# Reshaping a nanobody's interface with FliN

The target was FliN, a flagellar motor switch protein from Alphaproteobacteria. The site ran from a helix into an extended loop and took in neighbouring strands and the C-terminal tail.

Target sequence: MTETDQPTDPKPDEQAEEKSRRARAFMGVPIEVMISVGRARPLVSDLVKLHRDSVLPLDSRVDDPVELYIGDRLIARGELQEMDDGSGLLGVRLTEVADMSDGA

Starting nanobody: QVKLEESGGGLVQAGGSLRLSCAASGRTDGLILDGWFRQTPGKERELVAAIDVSTGRAHYADSVKGRFTISRDNAKSTVYLQMNSLKPEDTAVYYCAALGLKGLQAYWGPGTQVTVSS

All structures and binding effects here came from computation, not experiment. Nanobody numbering is sequential along the chain. Each round altered the template, the best design so far; swapped residues are always the nanobody's, and their contact partners FliN's.

## Round 1

The swaps were D29Y in CDR1, S54N in CDR2, and L104F and A106T in CDR3. Asp29 had no steady partner, Ser54 and Leu104 only grazed FliN, and Ala106 lay against its Arg22, Ala23 and Phe26. The variant was predicted to bind better and became the template.

Tyr29 hydrogen-bonded to target Asp72 and packed on Arg73, Asn54 met Gly71, Phe104 covered Met100, and Thr106 bonded to Ala23's backbone. Framework Glu44 also paired with target Arg21. Filling loose spots probably helped, though no swap was isolated.

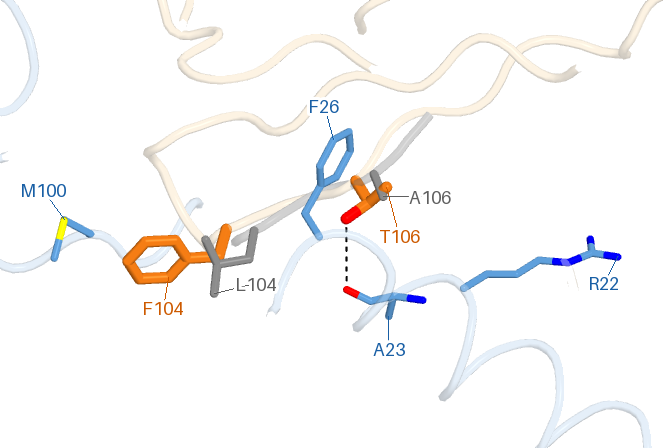
A106T and L104F, old side chains gray and new ones orange, with target Arg22, Ala23, Phe26 and Met100 in blue. Here and below, any dashes link polar atoms that lie close in one sampled model; only those that persist from model to model count as bonds in the text.

## Round 2

Next came I32Y, H59M, L99F and G103Q. Ile32 touched target Ile31 and Ile70, His59 touched Pro30, Leu99 touched Phe26, and Gly103 bonded backbone to backbone with Met100. Carrying these, the nanobody was probably a much weaker binder.

Met59 and Phe99 reached further, to target Val29 and Met27 respectively, but Tyr32 lost Ile31 and Gln103 lost the backbone bond. The added surface apparently could not compensate.

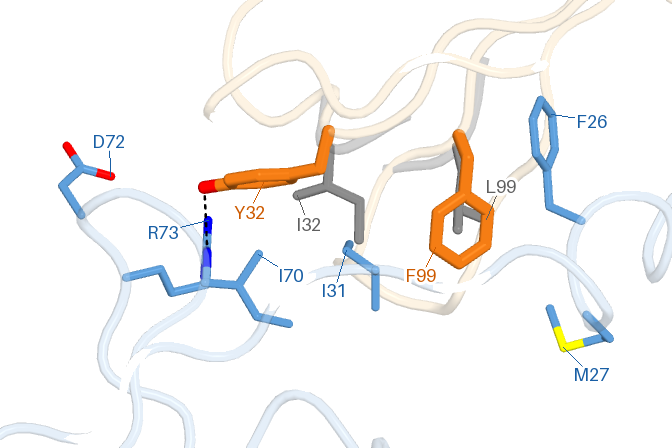
I32Y and L99F near target Phe26, Met27, Ile31 and Ile70.

## Round 3

Y29F and N54R, at the contacts with target Asp72, Arg73 and Gly71, accompanied L99F and G103L, at Phe26 and Met100. In the model, binding appeared far less tight.

Phe29, lacking the hydroxyl, made no steady contact, and Arg54 only brushed target Gly71. Leu103 kept the backbone bond and added packing, so the losses in CDR1 and CDR2 may have mattered.

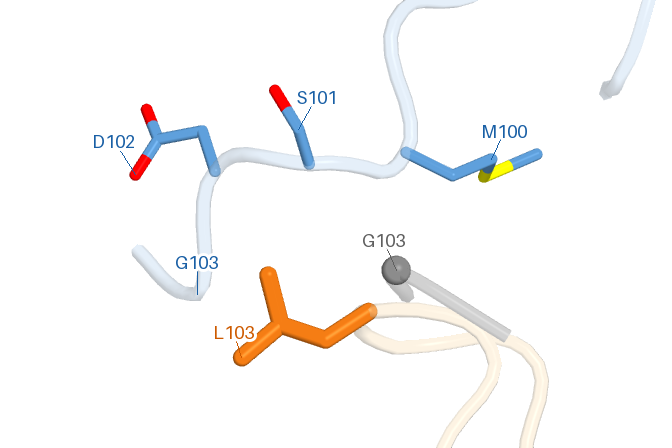
G103L beside target Met100, Ser101, Asp102 and Gly103.

## Round 4

This round combined I32L, L33I, D34S and N54R. Ile32 and Leu33 covered target Phe26, Val29, Ile31 and Ile70, Asp34 grazed Phe26, and Asn54 touched Gly71. The variant was expected to be much less able to bind.

Both isomers kept their partners and Arg54 added target Ile70, while Ser34 lost touch and framework Glu44 lost its salt bridge. These contacts hardly explain so large a drop.

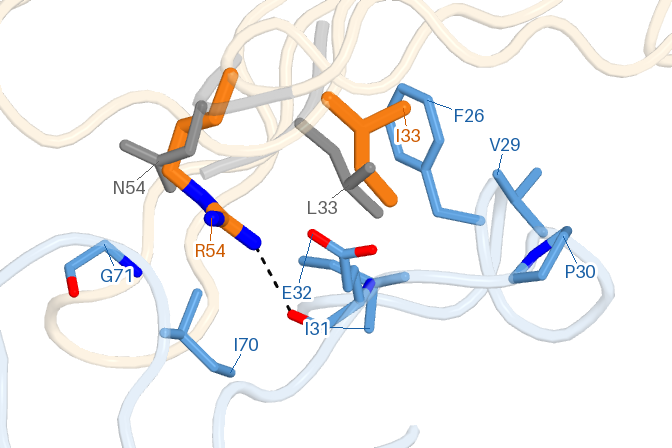
L33I and N54R with target Phe26, Val29, Ile31, Ile70 and Gly71.

## Round 5

The swaps were Y29N, D34E, D52H and T106V. Tyr29, Asp52 and Thr106 hydrogen-bonded to target Asp72, Glu32 and Ala23 respectively; Asp34 skimmed Phe26. The result was probably a far weaker binder.

All three bonds disappeared, although His52 found target Pro30's backbone. Valine resembles threonine in shape but has no hydroxyl, so it kept only the Phe26 packing. Lost polar anchors were a plausible cause.

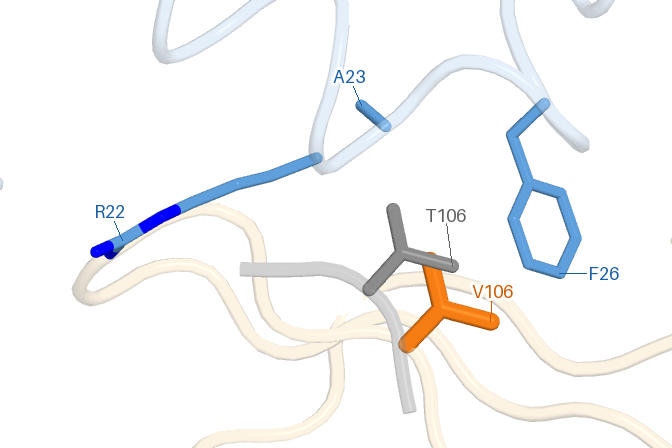
T106V against target Arg22, Ala23 and Phe26.

## Round 6

L33F, L99V, L101F and F104Y changed four hydrophobic contacts. Leu33 and Leu99 shared target Phe26, Leu101 lay on Arg73, Ile75 and Met100, and Phe104 also touched Met100. Predicted binding fell sharply.

No reliable pose emerged, so new contacts could not be read. Hydrophobicity alone was apparently insufficient; shape probably mattered too.

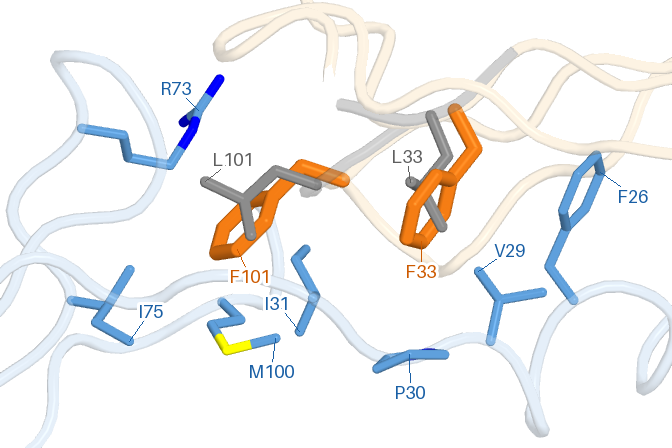
L33F and L101F with target Phe26, Val29, Ile31, Arg73, Ile75 and Met100.

## Round 7

Here I32L and N54R, facing target Ile31, Ile70 and Gly71, joined L101I and G103N, both at Met100. The variant was modelled as much less able to bind.

Arg54 gained a salt bridge with target Glu32, and Asn103 added a bond to Ser101. However, Ile101 no longer reached Ile75, and the nanobody's Tyr29 left Arg73. Poorer packing on the strands may have outweighed the polar gains.

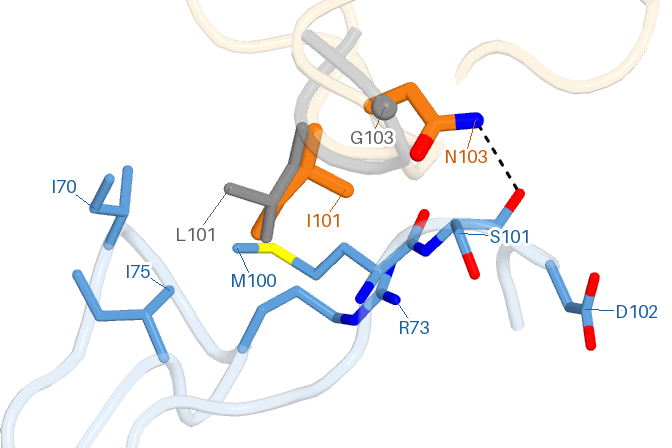
L101I and G103N near target Arg73, Ile75, Met100 and Ser101.

## Round 8

The set was Y29L, G30R, G35E and L99S. Tyr29 engaged target Asp72 and Arg73, Gly30 grazed Arg73, Gly35 grazed Phe26, and Leu99 rested on that ring. This was probably a much weaker binder.

The model could not place it confidently. Arginine beside target Arg73 might be repelled, while glutamate and serine would make poor neighbours for Phe26.

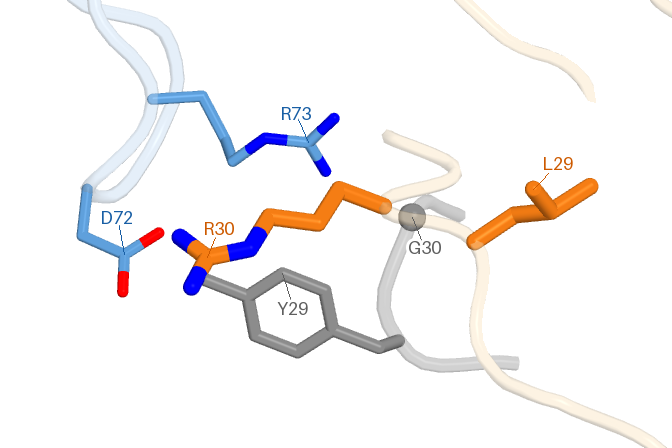
G30R and Y29L near target Asp72 and Arg73, with the variant laid onto the earlier design's pose.

## Round 9

I32L, T55Q, L99Y and G103T altered contacts with target Ile31 and Ile70, Glu32, Phe26, and Met100, in that order. The computed complex appeared far less tight.

Tyr99 added target Met27, but Leu32 lost Ile70, Gln55 scarcely reached Glu32, and Thr103 disengaged. The nanobody's Tyr29 and Asp52 also lost their hydrogen bonds, suggesting a widespread loosening.

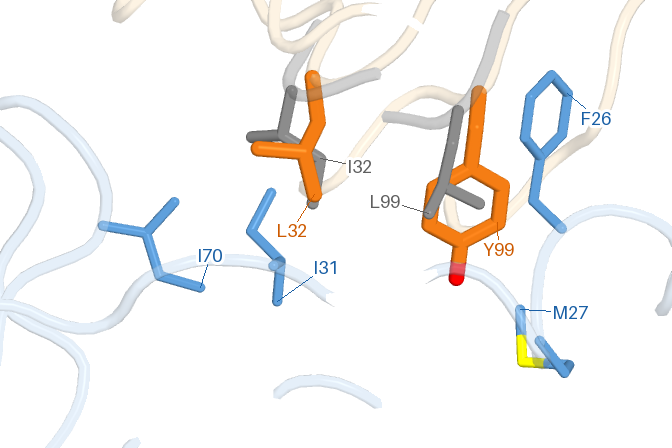
I32L and L99Y with target Phe26, Met27, Ile31 and Ile70.

## Round 10

Y29L, H59Y, L99Y and T106S came next. Tyr29 and Thr106 bonded to target Asp72 and Ala23, while His59 and Leu99 lay on Pro30 and Phe26. The variant was predicted to be less able to bind.

Tyr59 kept target Pro30, Tyr99 added Met27, and Ser106 bonded to Arg22's backbone instead. Leu29 made no steady contact and the nanobody's Leu101 left Arg73, which probably weakened that edge.

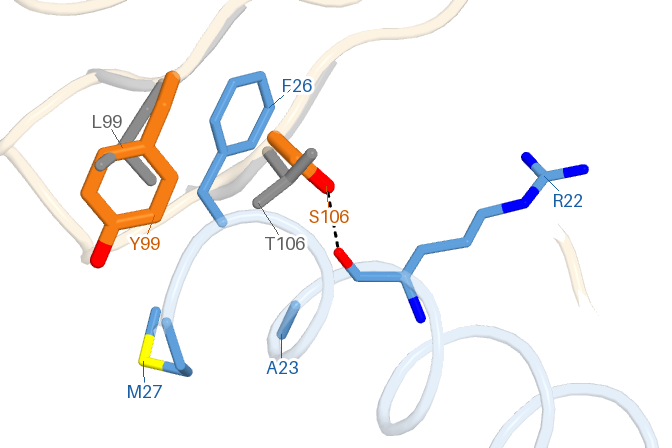
T106S and L99Y beside target Arg22, Ala23, Phe26 and Met27.

## Round 11

The swaps were D34N, A50Y, L99I and G103P. Asp34 and Leu99 bordered target Phe26, Ala50 sat on Val29, and Gly103 bonded to Met100. The nanobody was probably a far weaker binder with them.

No dependable pose was found. Tyrosine may not fit where alanine met target Val29, and proline has no backbone NH to donate.

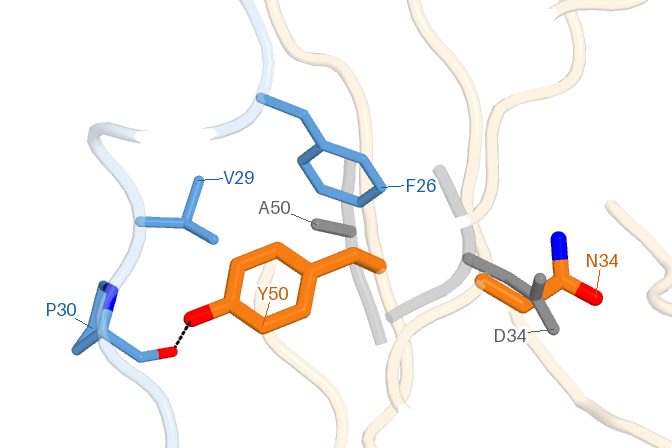
A50Y and D34N near target Phe26, Val29 and Pro30.

## Round 12

D34N and G103P, beside target Phe26 and Met100, returned with I32F and L101W, whose original residues covered Ile31, Ile70, Arg73, Ile75 and Met100. Modelled binding appeared less tight.

Both aromatics retained their partners and Asn34 still grazed FliN, but Pro103 lost the backbone bond and the nanobody's Tyr29 lost its bond to Asp72. Those losses were a likelier cause than the added bulk.

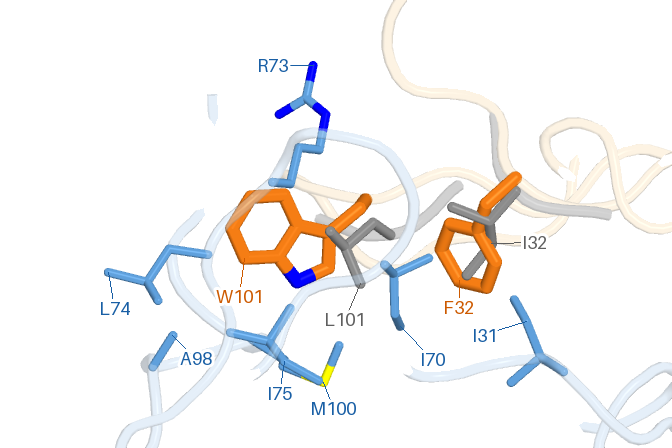
L101W and I32F with target Ile31, Ile70, Arg73, Ile75 and Met100.

## Round 13

This round tried G30D, D34S, T55S and K102R. Gly30 grazed target Arg73, Asp34 grazed Phe26, Thr55 lay on Glu32, and Lys102 brushed Met100 and Ser101. The variant was expected to bind better and became the template.

Asp30 formed a salt bridge with target Arg73, perhaps offsetting the like charge that Arg102 brought nearby. Ser34 and Ser55 changed little. Along the target helix, the nanobody's Leu99, Gly103 and Phe104 gained Ala23, Arg22 and Lys19 respectively, while its Glu44 lost Arg21. Charge pairing plausibly helped, but the four swaps share the credit.

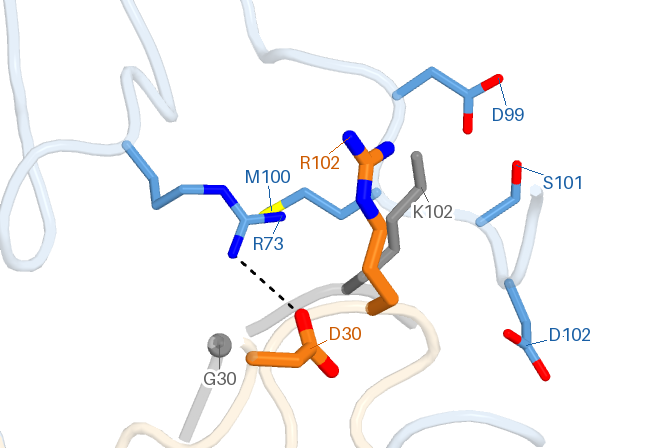
K102R and G30D around target Arg73, Met100 and Ser101.

## Round 14

The new template received R27L, S34N, R57P and L101R. Arg27 and Ser34 barely reached FliN, Arg57 paired with its Glu32, and Leu101 covered Arg73, Ile75 and Met100. This was probably a much weaker binder.

Pro57 lost the salt bridge. Arg101 gave up target Ile75 and Met100 and set a positive charge beside Arg73, whose bridge to the nanobody's Asp30 vanished. Both charge and packing probably suffered.

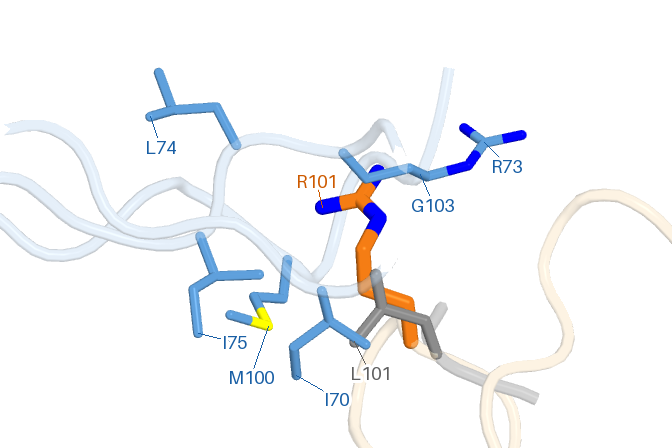
L101R near target Arg73, Ile75 and Met100.

## Round 15

The swaps were D30L, G35S, L101F and G103Q. Asp30 paired with target Arg73, Gly35 skimmed Phe26, Leu101 lay on Arg73, Ile75 and Met100, and Gly103 bonded to Arg22 and Met100. Binding appeared far less tight in the model.

Phe101 kept its partners and Ser35 packed on target Phe26. Gln103 added a bond to Arg22 but lost Met100, and Leu30 could not form a salt bridge. Those two losses probably dominated.

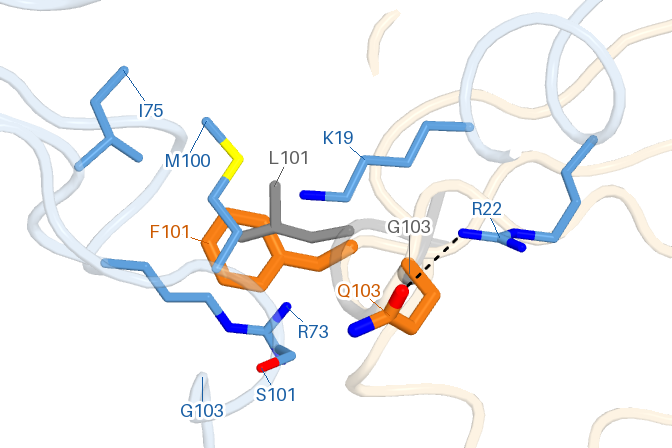
L101F and G103Q with target Arg22, Arg73, Ile75, Met100 and Ser101.

## Round 16

A50Y, N54M, F104G and Q105W were combined. Ala50 touched target Val29, Asn54 touched Gly71, Phe104 spanned Lys19 and Met100, and Gln105 grazed Arg22. The variant was predicted to be much less able to bind.

Its placement was uncertain, as with the earlier A50Y variant. Crowding at target Val29 and removal of the Phe104 ring were both plausible causes.

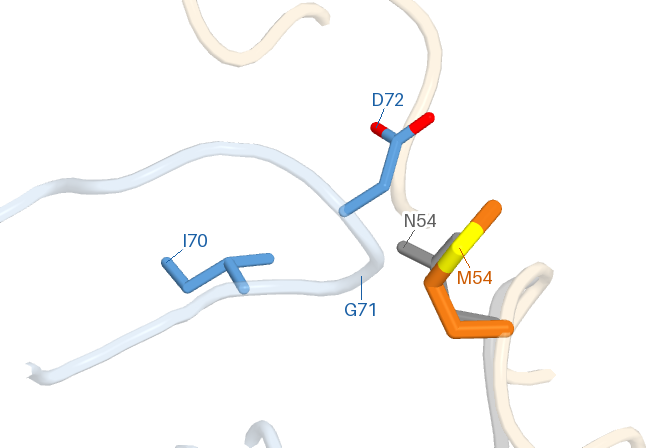
N54M beside target Ile70, Gly71 and Asp72.

## Round 17

G35P, R57K, R102F and F104S followed. Gly35 skimmed target Phe26, Arg57 paired with Glu32, Arg102 sat near Arg73, and Phe104 lay on Lys19 and Met100. The result was probably a far weaker binder.

The model settled on no trustworthy pose. Proline may have distorted the strand leaving CDR1, and serine could hardly replace a ring's packing.

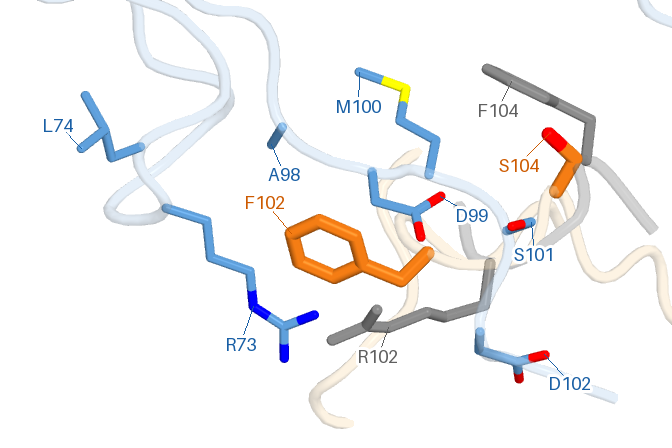
R102F and F104S near target Arg73, Asp99, Met100 and Ser101.

## Round 18

The swaps were L33V, L99R, R102Y and F104P. Leu33 covered target Phe26, Val29 and Ile31, Leu99 touched Ala23 and Phe26, Arg102 neighboured Arg73, and Phe104 spanned Lys19 and Met100. Predicted binding was less tight.

Tyr102 removed the like charge and packed on target Asp99 and Met100. However, Val33 lost Val29, Arg99 traded Ala23 for Met27, and Pro104 lost both partners. Thinner hydrophobic packing probably outweighed the relief.

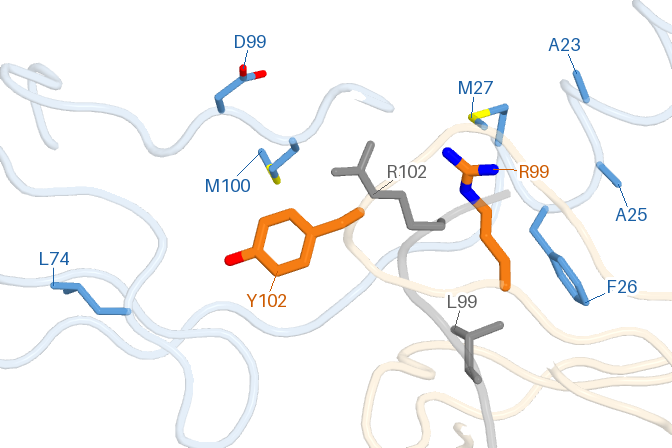
R102Y and L99R with target Ala23, Phe26, Met27, Asp99 and Met100.

## What FliN wants from a binder

The best design came from round 13 and carried D29Y, G30D, D34S, S54N, T55S, K102R, L104F and A106T. It was predicted to bind far better than the start, with moderate confidence in its interface.

Final nanobody: QVKLEESGGGLVQAGGSLRLSCAASGRTYDLILSGWFRQTPGKERELVAAIDVNSGRAHYADSVKGRFTISRDNAKSTVYLQMNSLKPEDTAVYYCAALGLRGFQTYWGPGTQVTVSS

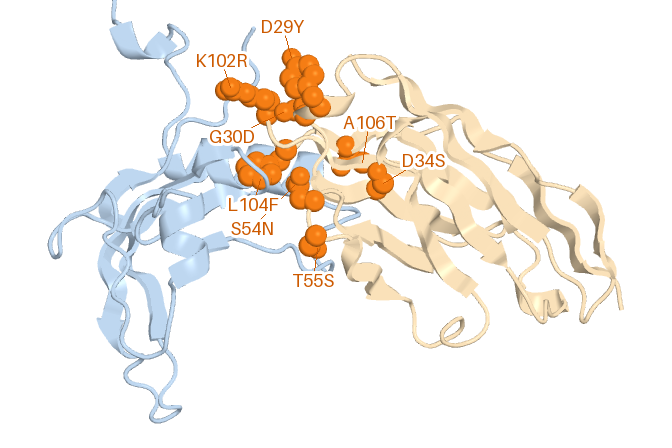
The final complex, with FliN pale blue, the nanobody pale orange, and side chains that differ from the start as orange spheres.

Because swaps always came in groups, individual preferences remain inferences. The predictions favored a hydrophobic centre over target Phe26, Val29 and Ile31, built from the nanobody's Ile32, Leu33, Phe37, Leu47, Ala97 and Leu99, with a small Ala50. In CDR3, they favored Leu101 against target Ile75 and Met100, Phe104 across Lys19 and Met100, and Gly103 and Thr106 for hydrogen bonds to the tail and helix.

At the rim, they favored complementary charges, with the nanobody's Asp30 facing target Arg73 and its Arg57 facing Glu32, whose backbone also bonded to nanobody Asp52. Tyr29 was never profitably replaced, although its contacts were not prominent in the final model.

The predictions argued against bulk at nanobody position 50, positive charge at 30 or 101, losing the ring at 104, and replacing Leu99 or Gly103. Extra contacts generally failed to make up for disturbing the packing and hydrogen bonds already in place.